The target was cystatin-A-like isoform X1 from Dysidea avara, or possibly one domain of it.

Target sequence: MTRRKCDPVDPDDPTRFQRCTPPKQATSEIQSIADRVKVDAEKRLGKRFAMYKAIDYETQTVDGLNFKVKVQVSPQTPSYIELVVLRDLMGKYKLIKVESVNS

Starting nanobody, numbered sequentially along the chain: DVQLVESGGGLVQPGGSLRLSCAASGDGFVFDIMGWYRQAPGKQRELVATIMKNGEGLYADSVKGRFTISRDNAKNTVYLQMNSLRPEDTAVYYCNAERLLSGGYSEHYWGQGTLVTVSS

Predicted structure:
Amino acid sequence: MTRRKCDPVDPDDPTRFQRCTPPKQATSEIQSIADRVKVDAEKRLGKRFAMYKAIDYETQTVDGLNFKVKVQVSPQTPSYIELVVLRDLMGKYKLIKVESVNS
Amino acid sequence: DVQLVESGGGLVQPGGSLRLSCAASGDGFVFDIMGWYRQAPGKQRELVATIMKNGEGLYADSVKGRFTISRDNAKNTVYLQMNSLRPEDTAVYYCNAERLLSGGYSEHYWGQGTLVTVSS
Repeated sequence: MTRRKCDPVDPDDPTRFQRCTPPKQATSEIQSIADRVKVDAEKRLGKRFAMYKAIDYETQTVDGLNFKVKVQVSPQTPSYIELVVLRDLMGKYKLIKVESVNS
Repeated sequence: DVQLVESGGGLVQPGGSLRLSCAASGDGFVFDIMGWYRQAPGKQRELVATIMKNGEGLYADSVKGRFTISRDNAKNTVYLQMNSLRPEDTAVYYCNAERLLSGGYSEHYWGQGTLVTVSS
């Protein structure tokens, strides 16, 4: 994977994600963060996930931390979602964005 | 039971350097996320830098290229190397640590703060 150019920070864009490094393999910490927003993600997509395994992630500093997490939600013909999870300055986790993705 | 103790603050001239340390009292666990926040008089607390258990450091734009966060998981300690200090870096610096627990629960810890003054 070629190195991505850093995207500018835009406080009004929920996709504002500075991609200065390639995605890293998800850790147990990233899985724990993703788990905290699973119910909200299911609700927003109108689906029940058959599985929920974090695959990789990116991070971005804002007023807090954004975690962009790719999650596998089906084991067959694998289906993925992408989460943007904010850890705010008070340490609370909020789902900012969720979308289905192809890879 | 768990206390975070900051050290390394002080008075320094512009362009100087300081190294902050924050050690957790108590043995037996490694925090998932550690970081540094700062609060100048009359201002809101802001995130300075955060470090993940795997050593990935994340920085506020105002400190990128000047500050470096690091951690020693064996000592349960986080460090902030502050170079090229400016008067606007003057603040009380607070250490923060989080332990992610099952069931969506977290334990959060804050230090007492250490004062950094950058002045001629």

Binding was never measured; all structures and outcomes here are a model's predictions.

The first mutant, T50Y, changed the binder's CDR2 Thr50, which rested against target Leu65. Predicted affinity fell far below that of the starting design, the initial baseline. The model could not place the mutant reliably, perhaps because an aromatic ring was too bulky for the space beside Leu65.

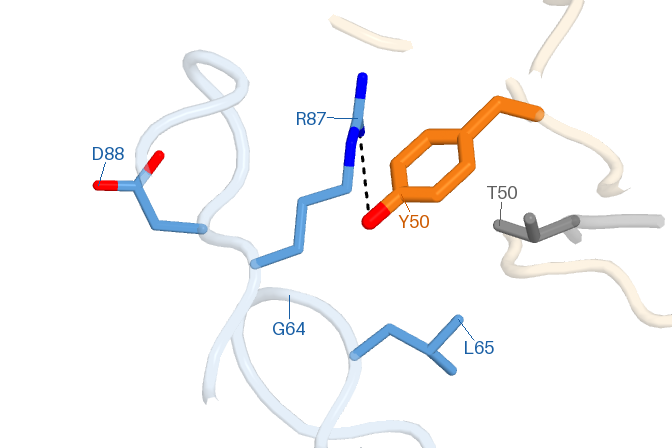
T50Y near target Gly64, Leu65 and Arg87, with the old side chain gray, the new one orange and target residues blue. Dashes in these pictures mark polar contacts in a single prediction; a bond that most other predictions lack is treated as absent in the text.

N96Q/E98Y altered two CDR3 residues: Asn96 hydrogen-bonded to target Arg87, while Glu98 formed a salt bridge with Arg87 and both packed against and hydrogen-bonded to target Tyr93. Given these mutations, the binder was expected to bind much worse. No dependable complex emerged. Removing the charge and lengthening the amide could each have disturbed the pairing with Arg87.

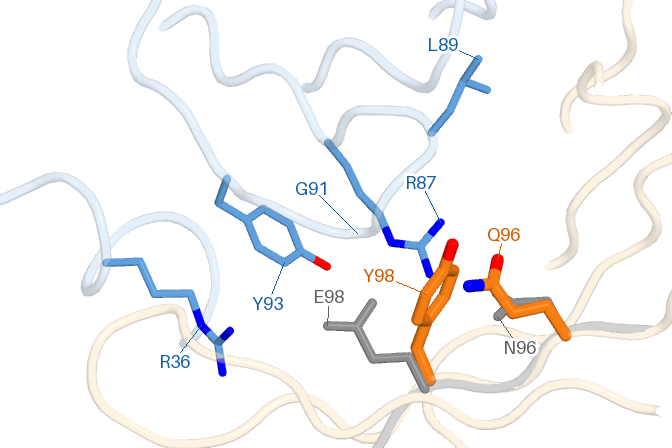
N96Q/E98Y overlaid on the baseline pose, near target Arg36, Arg87 and Tyr93.

L101F replaced CDR3 Leu101, whose backbone hydrogen-bonded to target Arg36. Introduced into the binder, it severely compromised predicted affinity. Phe101 made no lasting contact with the target, so the ring may have shifted the loop away from Arg36.

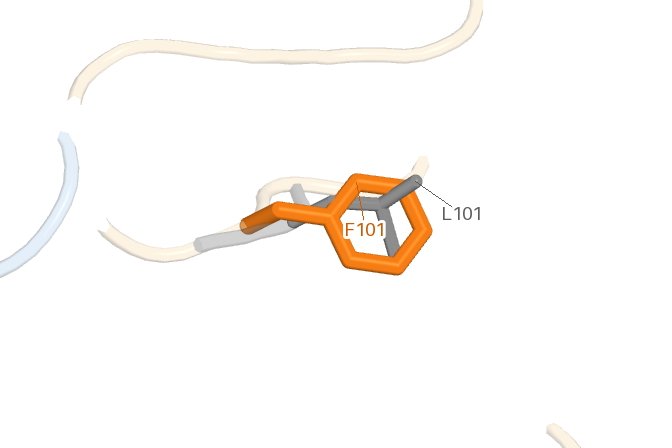
L101F, with no target residue near enough to be drawn.

In E56S/Y105E, the outgoing CDR2 Glu56 had packed against target Lys24, formed a salt bridge with it and hydrogen-bonded to target Tyr57 and Thr59. CDR3 Tyr105 had bonded to target Arg36 through its backbone. The forecast was that the pair greatly weakened binding. Ser56 managed only a hydrogen bond to Lys24, Glu105 kept the backbone bond, and binder Leu47 lost contact with target Leu65. The missing salt bridge was a plausible cause, though neither mutation was tried alone.

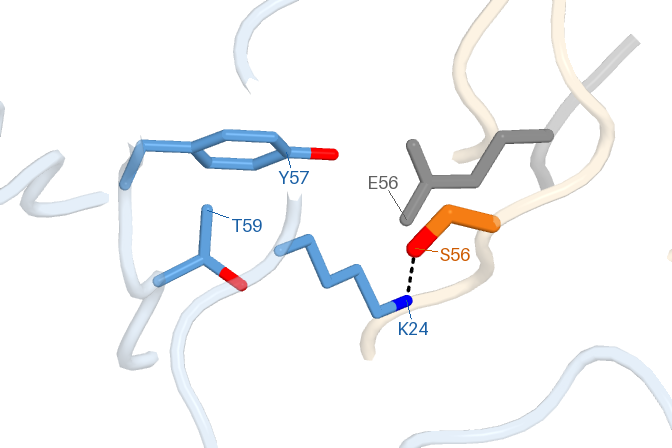
E56S beside target Lys24, Tyr57 and Thr59.

L101D/S106M changed two CDR3 residues that hydrogen-bonded to target Arg36, Leu101 through its backbone. By the model's reckoning, this mutant was a far weaker binder than the baseline. Its position on the target was uncertain. Methionine lacks serine's hydroxyl, but the new charge at 101 could also have unsettled the loop.

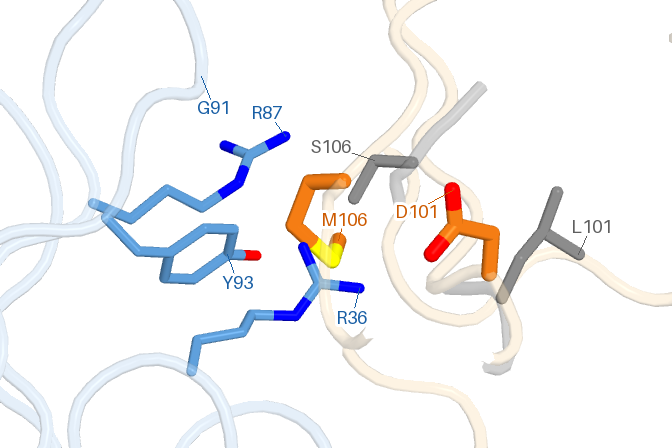
L101D/S106M overlaid on the baseline pose, near target Arg36, Gly91 and Tyr93.

L100I swapped CDR3 Leu100, which lay against target Glu29 and Tyr93, for its isomer. Computed affinity was sharply diminished. Ile100 still touched Glu29 but traded Tyr93 for the target's Ile33, suggesting that side-chain shape mattered here as well as hydrophobicity.

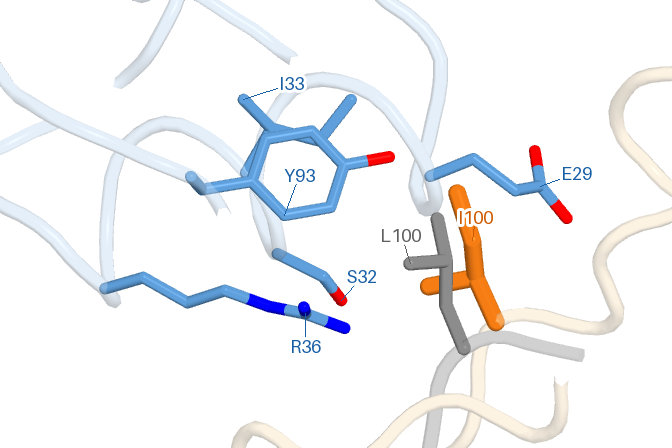
L100I among target Glu29, Ile33 and Tyr93.

L58N/Y105H replaced CDR2 Leu58, which sat against target Thr59 and Leu65, and Tyr105, with its backbone bond to target Arg36. With both mutations, the binder was predicted to bind better, and this mutant became the baseline. Asn58 hydrogen-bonded to Thr59 while staying against Leu65, His105 kept the backbone bond, and binder Glu98 gained a salt bridge to Arg36. An amide may have suited the threonine's hydroxyl, but neither mutation could be credited separately.

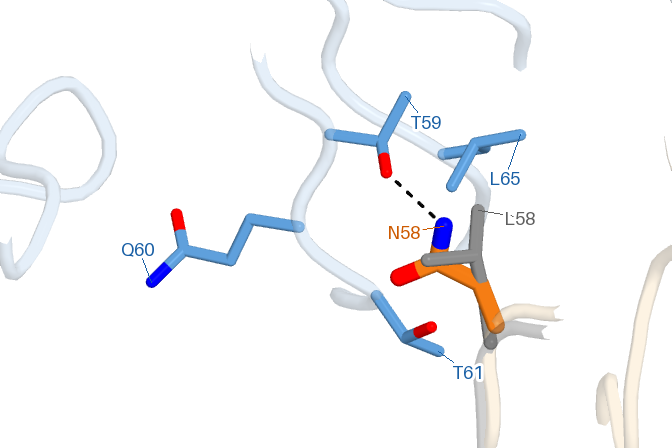
L58N beside target Thr59, Gln60, Thr61 and Leu65.

I33A/G104N changed the binder's CDR1 Ile33, which leaned on target Arg87, and CDR3 Gly104, which only grazed target Arg36. Together they gave a badly compromised modelled affinity. No trustworthy binding mode was found; either lost packing or a less flexible loop could have been responsible.

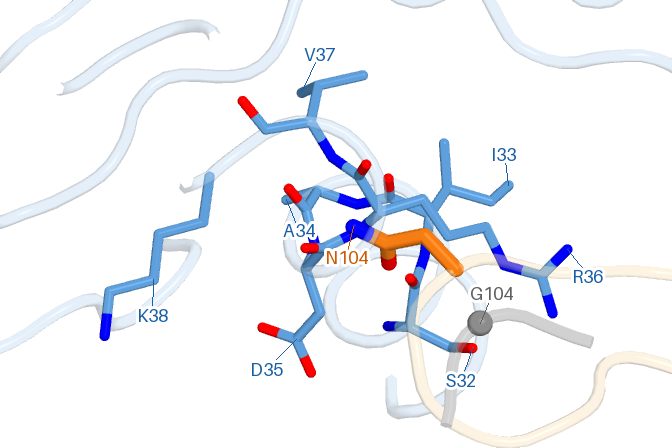
G104N overlaid on the baseline pose, near target Ser32, Asp35 and Arg36.

N58V replaced the binder's new Asn58, hydrogen-bonded to target Thr59 and in contact with Leu65. The prediction was that it left binding about unchanged, and Asn58 stayed. Val58 packed against both residues, while the bridge from binder Glu98 to target Arg36 disappeared. Neither that bridge nor the Thr59 hydrogen bond appeared essential.

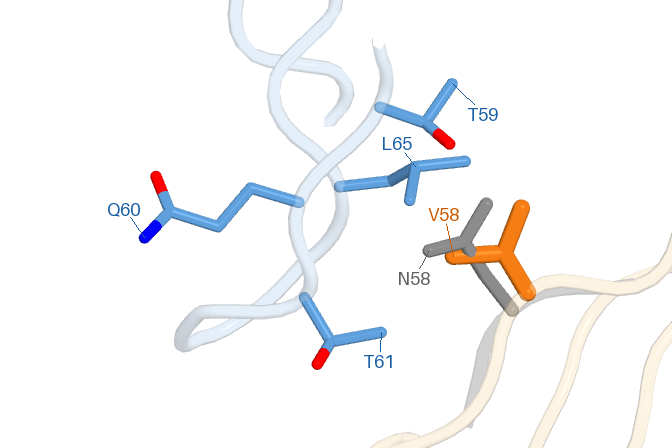
N58V beside target Thr59, Thr61 and Leu65.

L100R put a positive charge in place of binder Leu100, against target Glu29 and Tyr93. The model rated this mutant a much weaker binder than the baseline. It found no convincing placement. Although Glu29 offered an opposite charge, arginine may have fitted poorly where leucine had packed, with target Arg36 and Arg87 also nearby.

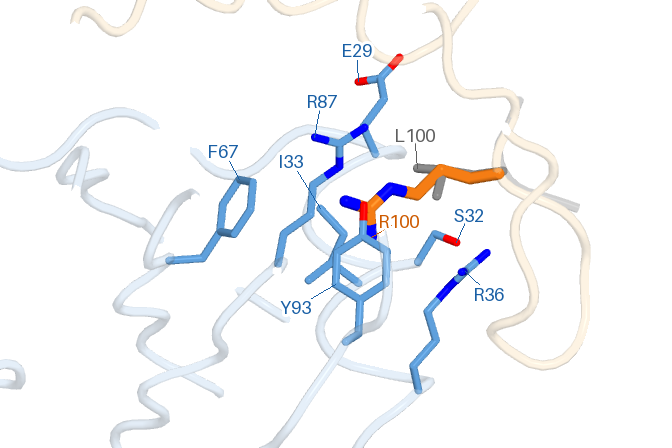
L100R overlaid on the baseline pose, near target Glu29, Arg36, Arg87 and Tyr93.

L100I/S106G again changed binder Leu100, beside target Glu29 and Tyr93, and removed the Ser106 side chain, at a position that hydrogen-bonded to target Arg36. Predicted affinity dropped steeply. Ile100 touched only the target's Ile33, and Gly106 scarcely reached Arg36. L100I alone had been costly on the earlier baseline, so the share due to S106G was unclear.

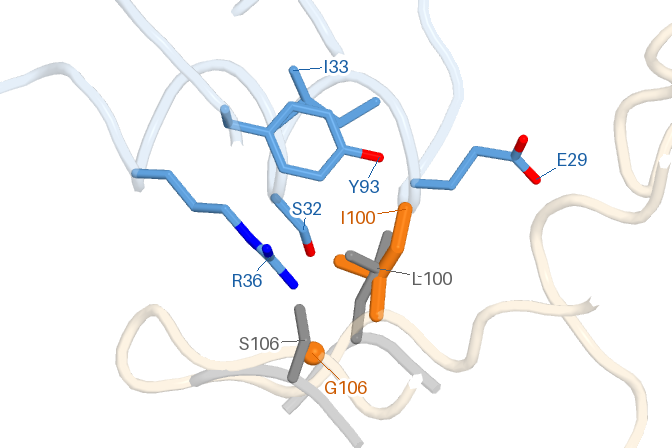
L100I/S106G near target Glu29, Ile33, Arg36 and Tyr93.

I33A, on its own, shortened the binder isoleucine that pressed against target Arg87. A binder carrying it was expected to bind far worse. The complex was poorly defined, probably because alanine was too small to support the arginine side chain. This mutation was enough to account for the I33A/G104N result.

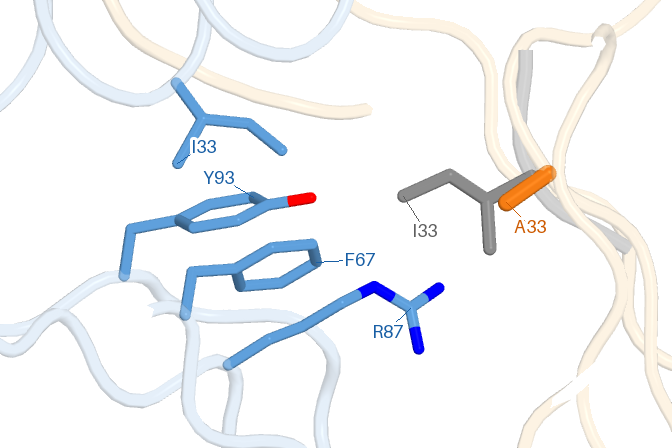
I33A overlaid on the baseline pose, near target Phe67, Arg87 and Tyr93.

G104L added a side chain at binder Gly104, which had only brushed target Arg36. Once it was introduced, predicted affinity was roughly conserved, and the mutation was not carried forward. Leu104 lay against target Asp35 and Arg36, but binder Glu98 lost its bridge to Arg36. There seemed to be room here, with little to gain from a hydrophobic group against charged residues.

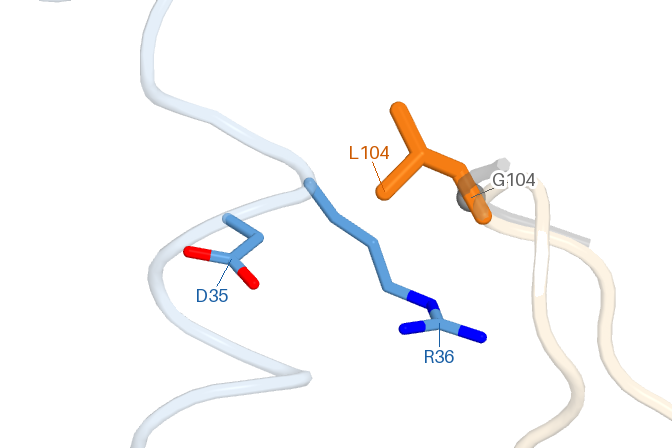
G104L beside target Asp35 and Arg36.

E56I/L101M replaced binder Glu56, which packed and formed a salt bridge with target Lys24 and hydrogen-bonded to Tyr57. It also replaced Leu101, by then only lightly touching target Ser32 and Arg36. The model's estimate was that the pair weakened binding substantially. It gave no reliable docking arrangement. Isoleucine could not pair with the lysine's charge, though Met101 may have contributed too.

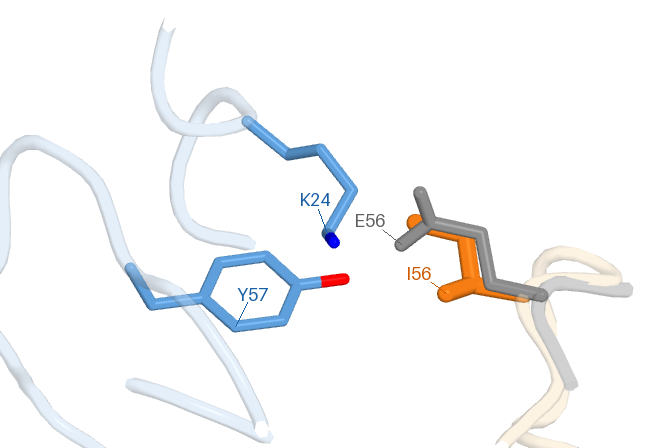
E56I overlaid on the baseline pose, near target Lys24 and Tyr57.

E98Y alone changed binder Glu98, which in this baseline bridged target Arg36 and Arg87 and both packed against and hydrogen-bonded to Tyr93. By the model's account, the mutant was a much poorer binder. As with N96Q/E98Y, its placement was unresolved. A bulky neutral ring was probably no substitute for a carboxylate between two arginines.

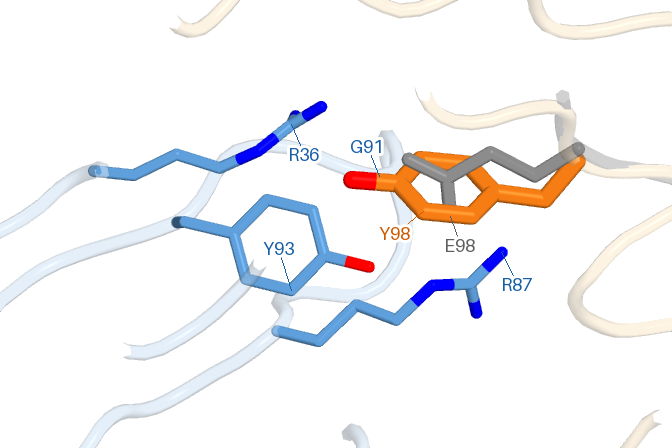
E98Y overlaid on the baseline pose, near target Arg36, Arg87 and Tyr93.

K53R/E56I altered two CDR2 residues: Lys53, packed and ion-paired with target Glu29, and Glu56, which held target Lys24 and Tyr57. Computed affinity was greatly diminished. The model settled on no clear complex. Arg53 preserved the charge, making Ile56 the likelier cause, but the two were not separated.

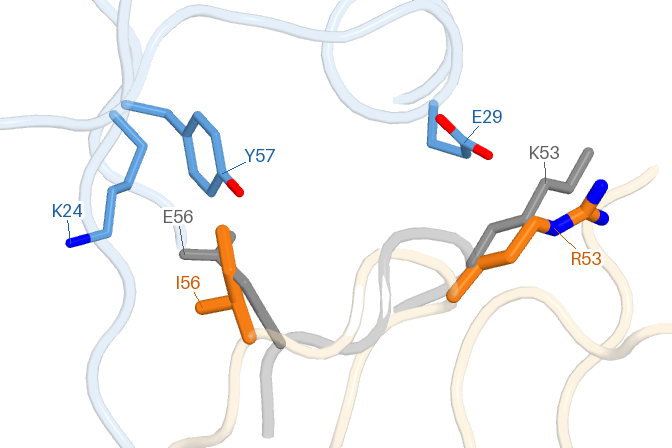
K53R/E56I near target Lys24, Glu29 and Tyr57.

N58D turned the amide of binder Asn58, hydrogen-bonded to target Thr59 and resting on Leu65, into a carboxylate. With it, the binder was predicted to bind better, and the mutation was kept. Asp58 formed a salt bridge with target Arg19, hydrogen-bonded to Thr59 and to the side chain and backbone of Thr61, and packed against Thr59, Gln60 and Leu65. These gains apparently outweighed the loss of three binder-to-target links: Glu56 to Tyr57, the Tyr59 backbone to Thr61, and Glu98 to Arg36. The charge likely mattered, since neutral residues at 58 had not engaged Arg19.

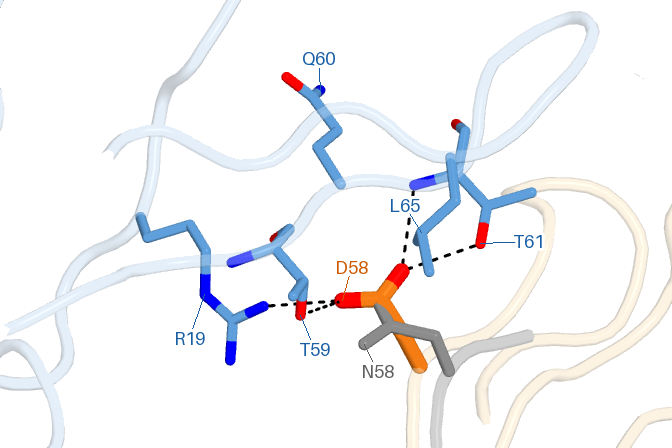
N58D among target Arg19, Thr59, Gln60, Thr61 and Leu65.

The best design overall carried L58D/Y105H, with a confidently modelled interface and better predicted binding than the start.

Final sequence: DVQLVESGGGLVQPGGSLRLSCAASGDGFVFDIMGWYRQAPGKQRELVATIMKNGEGDYADSVKGRFTISRDNAKNTVYLQMNSLRPEDTAVYYCNAERLLSGGHSEHYWGQGTLVTVSS

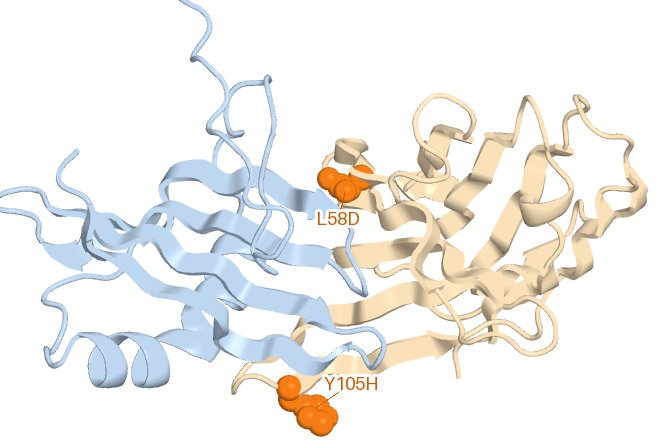
The final complex, with the target pale blue, the binder pale orange and the side chains that differ from the start as orange spheres.

Overall, the predictions favored acidic binder residues facing the target's basic ones: Asp58 at Arg19 and the neighboring threonines, Glu98 at Arg87 and Tyr93, and probably Glu56 at Lys24. They also favored well-fitted packing, with binder Ile33 against target Arg87, Leu100 against Glu29 and Tyr93, and a small residue such as Thr50 against Leu65. Binder Lys53 paired with target Glu29, Asn96 bonded to Arg87, and Ser106 and the His105 backbone held Arg36, although these positions were only changed in combination.

The changes to avoid, on these predictions, were aromatic rings at binder positions 50, 98 and 101, shrinking Ile33 to alanine, and isoleucine or arginine at 100. Every mutant lacking Glu56 or Leu101 also fared poorly, in the latter case for reasons the sparse contacts did not fully explain. Hydrophobic side chains were tolerated at 58 and 104, but brought no predicted gain.